The target is a thioredoxin family protein from Fulvivirga: MEKKIVSDEEFEKVINAHDKVMVKFSADWCGVCKRFAPIYNRLAAEEKYGHINFVEVSAEQAPKTRLKAGVYSLPFFATFEKGALKDKVTSDNKEKVIALLEEL

The starting nanobody, numbered sequentially along its chain, is: QVQLAETGGGLVQPGGARTLSCAASESVRSLVATGWYRQAPGKPRELVAEISRDGDKPYGDSLKGRFTISRDNAANTVNLQMNNLAPEDTALYYCNAFPRPRDGGGFYWGQGTQVTVSS

Predicted structure:
Amino acid sequence: MEKKIVSDEEFEKVINAHDKVMVKFSADWCGVCKRFAPIYNRLAAEEKYGHINFVEVSAEQAPKTRLKAGVYSLPFFATFEKGALKDKVTSDNKEKVIALLEEL
Amino acid sequence: QVQLAETGGGLVQPGGARTLSCAASESVRSLVATGWYRQAPGKPRELVAEISRDGDKPYGDSLKGRFTISRDNAANTVNLQMNNLAPEDTALYYCNAFPRPRDGGGFYWGQGTQVTVSS
């Protein structure tokens, strides 16, 4: 599944259109976020996660979405199931992000 | 760590106007975003308005265009002009800042200022 950058205006539609959504919050000034991007893209392409919709949200451009996920640091990862926040983590550790995917 | 202080709350009659002001301990023009949120009794906190460093101003859907956010760089404040206030605008209003991360970016909240619109 290819990564999709989602706006504040689109986000509610995305989490209501897909049973399982993984969200990465990032910013262009966040070096850790940039270093994690290829890892996230690789996870999004794995067949075993083909049932999960992977999206990215710009933290600067999405105040409503930041509030909804409870973002407090970057990079930030949140999972939504059937339109509701399920779990979240702030980490640059691939294994912690995989743990979110495995629980989703 | 950014410290935020809200002022301008109080009692106001329906149809009235009020300006809330948020003073920041750092330069407001250097913050990624600064904005106003509110929480009415028994309701979740919601976006009122935010202003980004680039000047974008997203507003909450419940405001019907009555509120205006602005940045005053000389006073180092972010201000919320509220017009035509109604009882449903009664809430605790919070200032929020999203500074550039030194370690991944944190959100900072003020203590809030109460606006009460008496019916």

Every structure and outcome here is a computed prediction, with nothing measured in a lab.

We begin with P99A and G106A in the binder's CDR3, and the modelled interface improves. Ala99 only brushes target Trp29, where proline had no steady contact, and Ala106 adds a light touch on target Ser73 to glycine's on Tyr72. Nearby, binder Arg100 replaces Pro101 against Trp29, and binder Asp103 gains a backbone hydrogen bond to target Gly31. Perhaps the loop settles differently, though neither swap alone can be credited. This becomes the working design.

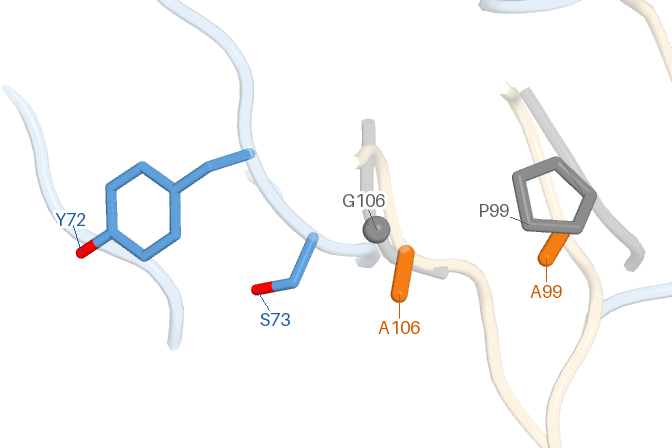
G106A and P99A near target Tyr72 and Ser73, with old side chains gray, new ones orange and target residues blue. Each close-up shows one of several predicted models, with close polar atoms joined by dashes; the discussion ignores those that don't recur across predictions.

With F98W and F107V, also in CDR3, the modelled interface deteriorates. Trp98 keeps phenylalanine's packing on target Trp29, Ala59, Glu60 and Leu74, and adds Arg66. Phe107 lay against target Arg66 and the stretch from Val71 to Leu74, whereas the smaller valine holds only Tyr72. Either swap could be responsible.

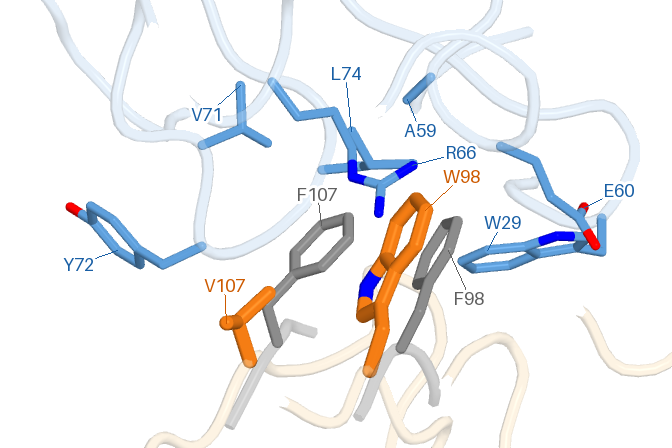
F98W and F107V among target Trp29, Arg66, Tyr72 and Leu74.

Pair D54Y in CDR2 with F98D, and the modelled interface deteriorates sharply. The binder can no longer be placed reliably. Its Asp54 sat near the like charge of target Glu60, so the likelier problem is putting a carboxylate where the Phe98 ring packed.

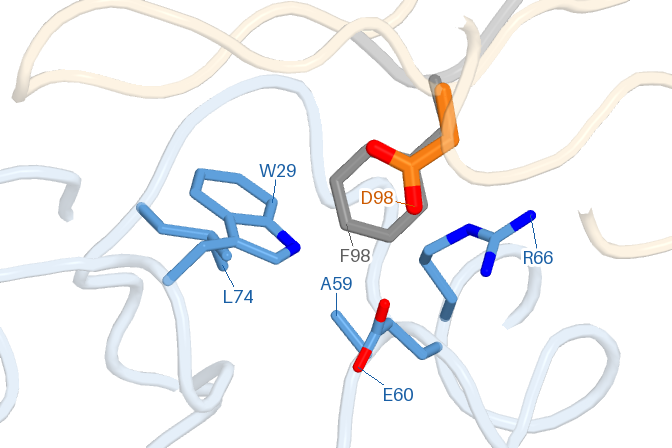
F98D with target Trp29, Ala59, Glu60, Arg66 and Leu74.

R53V and G104V leave the modelled interface about the same. In CDR2, Val53 gives up arginine's faint contacts with target Trp29 and Glu60. In CDR3, Val104 grazes target Trp29 and Leu74, much as glycine did. Both positions look peripheral, and neither swap is kept.

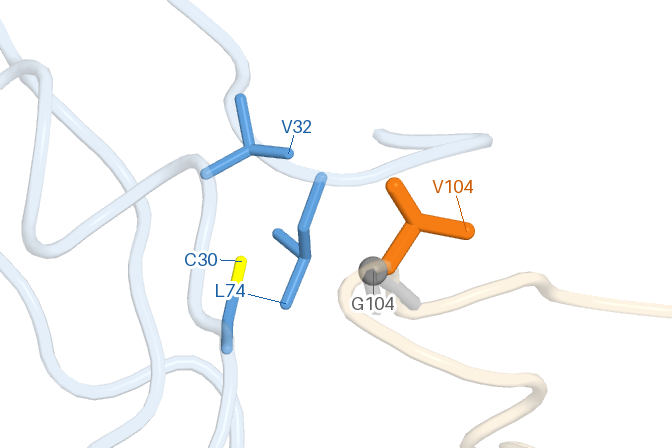
G104V near target Cys30, Val32 and Leu74.

Next come E50L and F98E, and the modelled interface deteriorates severely. There is no trustworthy pose to inspect, but we know what is removed: the CDR2 salt bridge from Glu50 to target Arg66, and the binder's ring against target Trp29 and Leu74.

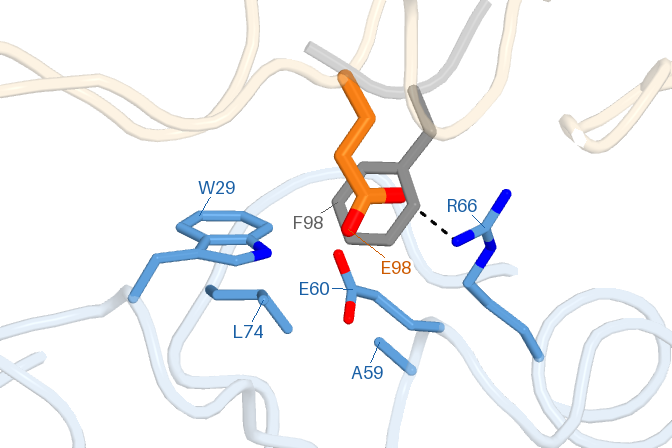
F98E with target Trp29, Glu60, Arg66 and Leu74.

Under F98I and F107H, the modelled interface deteriorates greatly, with no dependable placement of the binder. Both of these CDR3 phenylalanines packed against target Leu74 and its surroundings. A branched isoleucine and a more polar histidine may cover that surface poorly, but we cannot separate their effects.

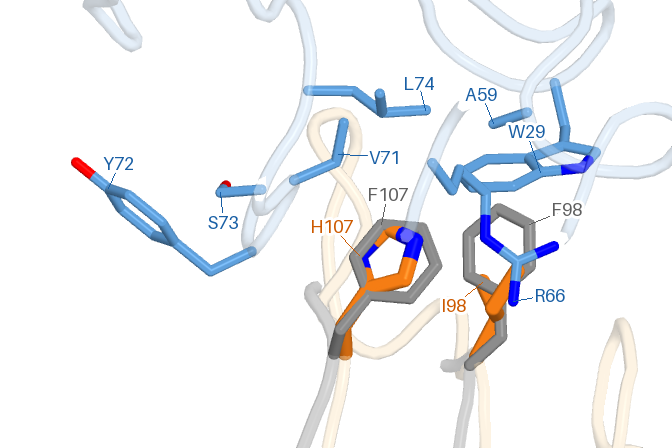
F107H and F98I with target Trp29, Arg66, Tyr72 and Leu74.

Now take F107Y alone: the modelled interface deteriorates steeply. Tyrosine retains the backbone bond to target Tyr72 and even hydrogen-bonds to Arg66, but stops packing on Ser73 and Leu74. Binder Asp103 also loses some of its hold on target Gly31 and Val32. The hydroxyl presumably adds length and polarity that this site accommodates poorly, so a new hydrogen bond need not be a gain.

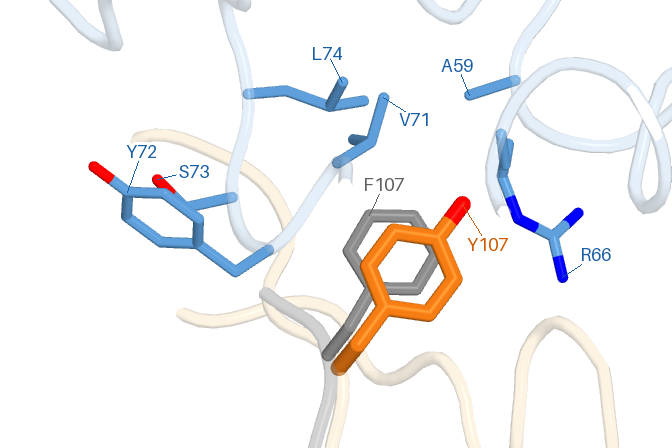
F107Y beside target Arg66 and Val71 through Leu74.

With E50L by itself, the modelled interface deteriorates heavily. Leucine packs against target Pro63 but cannot replace glutamate's salt bridge to Arg66. That suggests the target's arginine needs a charged partner here.

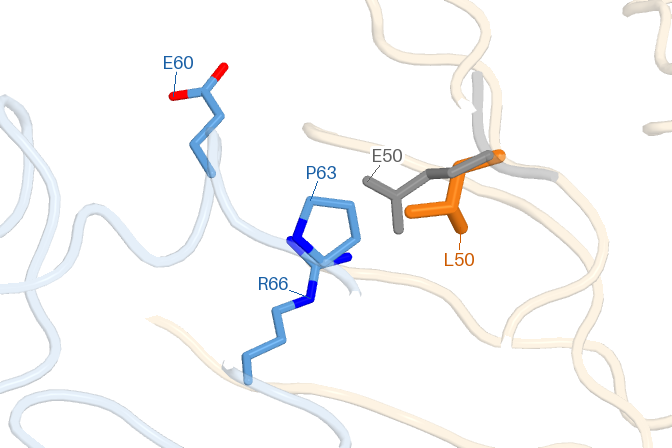
E50L near target Glu60, Pro63 and Arg66.

D54Y on its own leaves the modelled interface essentially unchanged. The negative charge near target Glu60 disappears, and tyrosine only skims that residue. The repulsion apparently costs little, which points to F98D as the trouble in the earlier pair. The working design keeps Asp54.

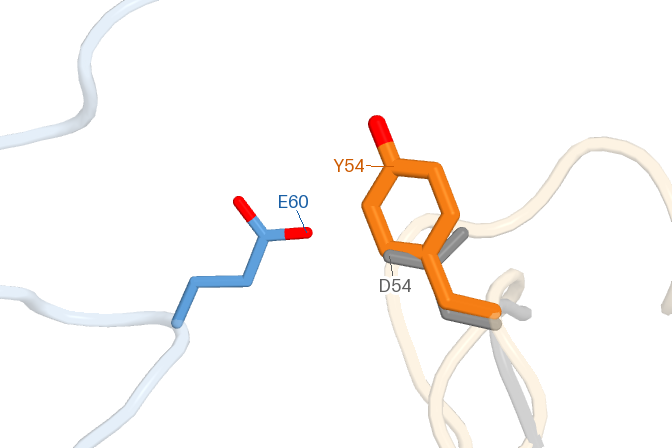
D54Y beside target Glu60.

When F98W is the only swap, the modelled interface deteriorates. The larger ring adds target Arg66 to phenylalanine's contacts, yet binder Asp103 loses its backbone bonds to target Gly31 and Val32. Extra bulk in one place may displace the loop further along.

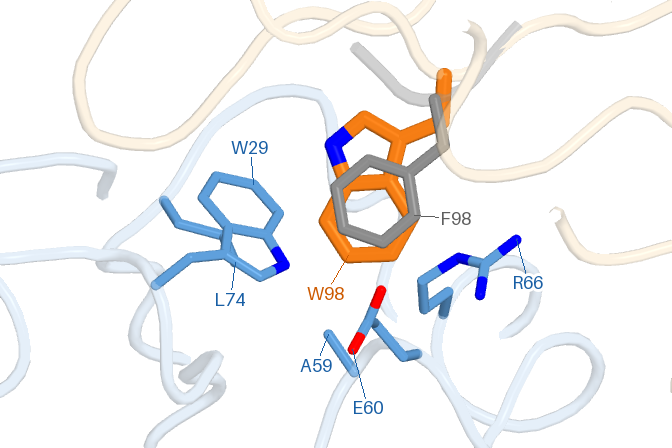
F98W among target Trp29, Ala59, Glu60, Arg66 and Leu74.

The next design carries R100L and D103T, and its modelled interface deteriorates. Leu100 rests on target Trp29 as arginine did. Thr103, however, makes no lasting contact, whereas aspartate bonded to target Gly31 and Val32 and formed a salt bridge with Arg35. Losing that attachment is the probable cost.

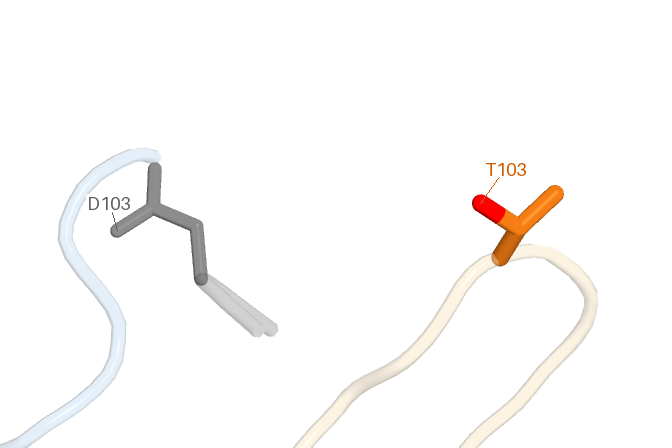
D103T, with the old binder laid onto the new pose and no target residue near enough to draw.

Combine V32F in CDR1 with D103H, and the modelled interface deteriorates. Binder Phe32 meets target Trp29 and Glu60, just as valine did. His103 lets go of the target helix bearing Arg35, and binder Gly105 loses its backbone bond to target Leu74. Suspicion again falls on removing the acid, though that swap is not isolated.

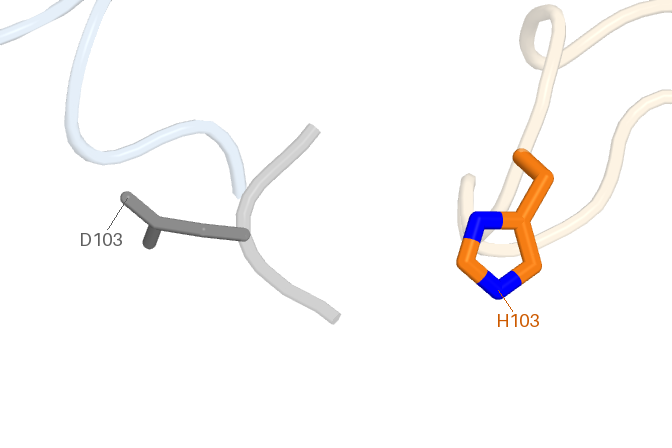
D103H, with the old binder overlaid on the new pose and no target residue within drawing range.

For P58S in CDR2 with G105R in CDR3, the modelled interface deteriorates. Serine only brushes target Pro63, where proline packed. Arg105 trades glycine's backbone bond to target Leu74 for glancing contacts with Tyr72 and Ser73, and binder Asp103 loses backbone bonds too. Glycine may permit a loop shape that a long side chain disfavors.

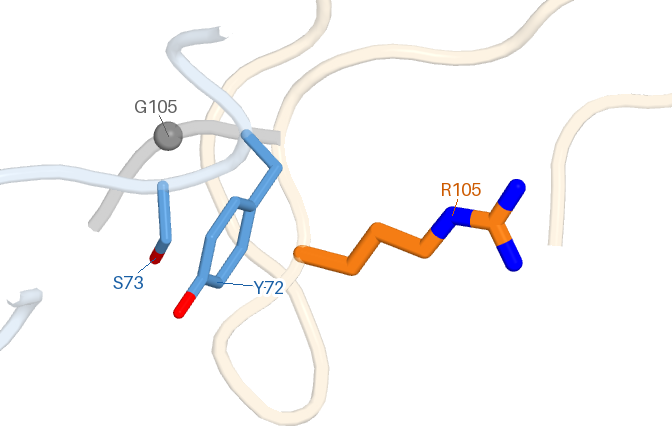
G105R near target Tyr72 and Ser73, with the old binder laid onto the new pose.

With F107L alone, the modelled interface improves. Leucine preserves the packing on target Arg66, Val71 and Tyr72, along with the backbone bond to Tyr72. It gives up Ser73 and Leu74, while binder Phe98 now reaches Arg66. Leucine plausibly fills the site better than valine while avoiding tyrosine's length and polarity. It joins the working design.

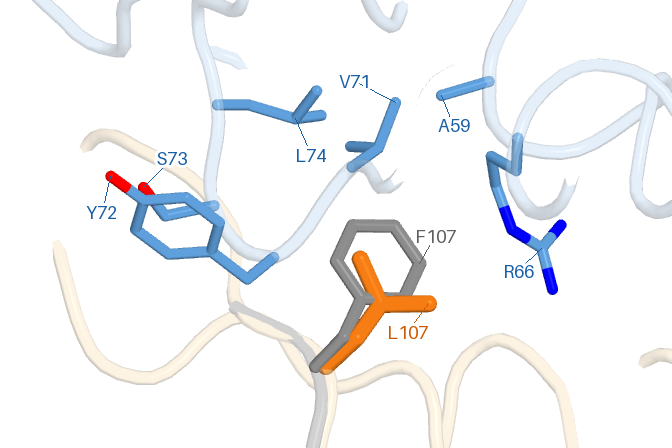
F107L beside target Ala59, Arg66 and Val71 through Leu74.

Add P101V and D103E, and the modelled interface improves. Binder position 101 has no steady contact before or after. Glu103 keeps the salt bridge to target Arg35, while its backbone bond shifts from target Gly31 to Val32 and aspartate's packing on both is lost. The longer acid may reach more comfortably, or removing proline may relax the loop. Both swaps are carried forward.

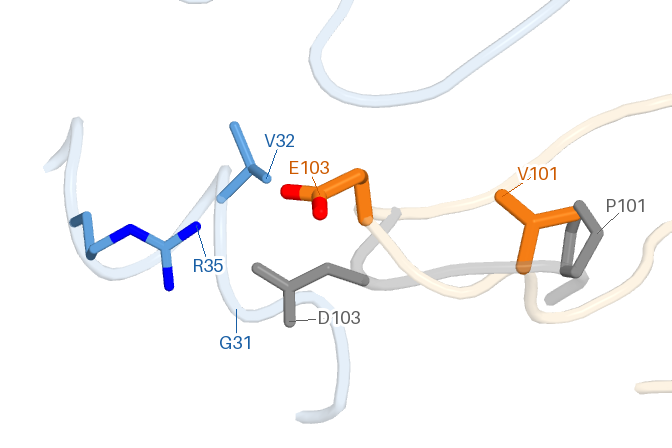
D103E and P101V with target Gly31, Val32 and Arg35.

Y59K and G105K together make the modelled interface deteriorate. In CDR2, Lys59 packs on target Gln61 and Pro63, where tyrosine merely grazed Lys64. But Lys105 loses glycine's backbone bond to target Leu74, and binder Glu103 parts from target Val32 and Arg35. The resemblance to G105R suggests that replacing this glycine disturbs the loop.

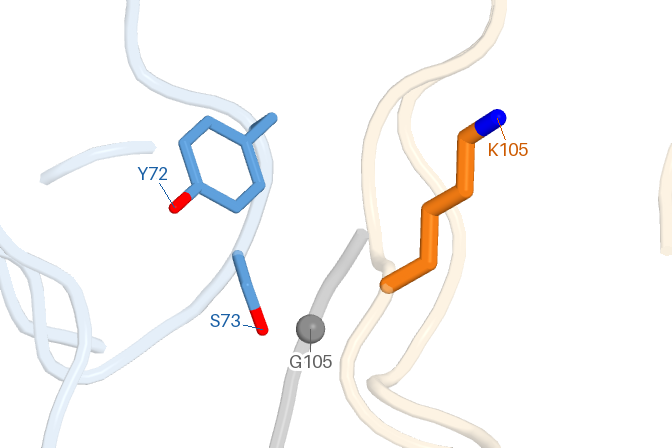
G105K near target Tyr72 and Ser73, with the old binder overlaid on the new pose.

After R53Q and R102G, the modelled interface holds about level. Binder position 102 has no stable contact either way. Gln53 forfeits the salt bridge that arginine now makes with target Glu60, so that bridge seems dispensable. The working design stays as it is.

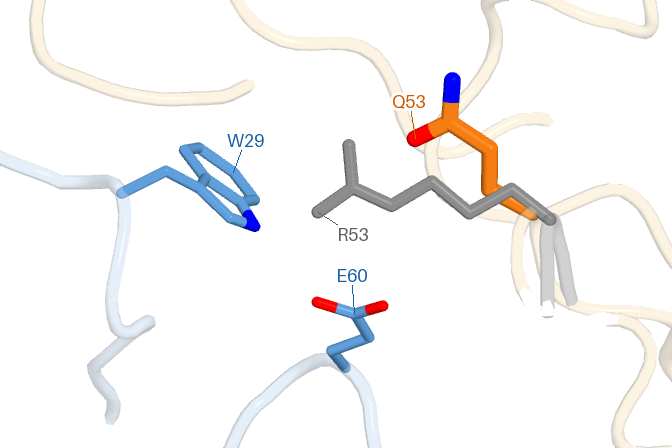
R53Q near target Trp29 and Glu60.

With E50R and G105R, the modelled interface deteriorates drastically, and no reliable pose emerges. Binder Glu50 packed on target Pro63 and paired with Arg66, which an arginine would be expected to repel. The glycine that bonded to target Leu74 is gone as well.

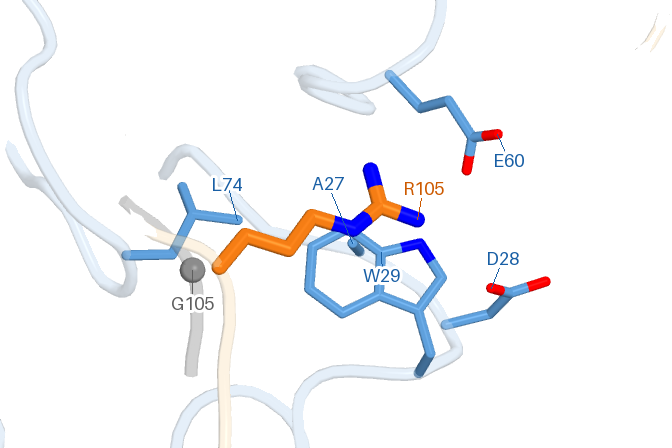
G105R with target Ala27, Asp28, Trp29, Glu60 and Leu74, the variant laid onto the earlier design's pose.

The best design overall therefore carries P99A, P101V, D103E, G106A and F107L. Its interface is confidently predicted and greatly improved over the start, and its sequence is: QVQLAETGGGLVQPGGARTLSCAASESVRSLVATGWYRQAPGKPRELVAEISRDGDKPYGDSLKGRFTISRDNAANTVNLQMNNLAPEDTALYYCNAFARVREGGALYWGQGTQVTVSS

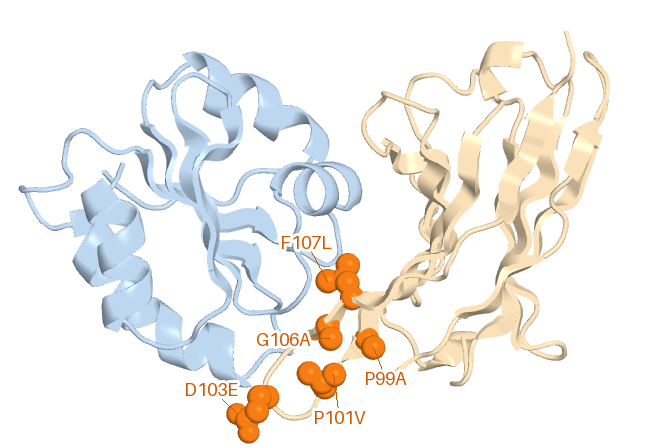
The whole final complex, with the target pale blue, the binder pale orange and side chains that differ from the start as orange spheres.

So what does this target want from a binder? The predictions favor a hydrophobic center, with Phe98 against target Trp29 and Leu74, and Leu107 against target Arg66, Val71 and Tyr72. Around it they favor acids: Glu50 for target Arg66 and, on evidence from paired swaps, a carboxylate at 103 for target Arg35. Glycine appears to suit binder position 105, whose backbone meets Leu74. Binder Ala99, Val101 and Ala106 arrive in favorable pairs and may help through loop shape, while positions 53, 54, 102 and 104 tolerate the swaps tried.

The predictions argue against removing the acid at 50, putting tryptophan at 98 or placing tyrosine at 107. Less directly, they discourage a negative charge at 98, a neutral residue at 103 and a long basic side chain at 105.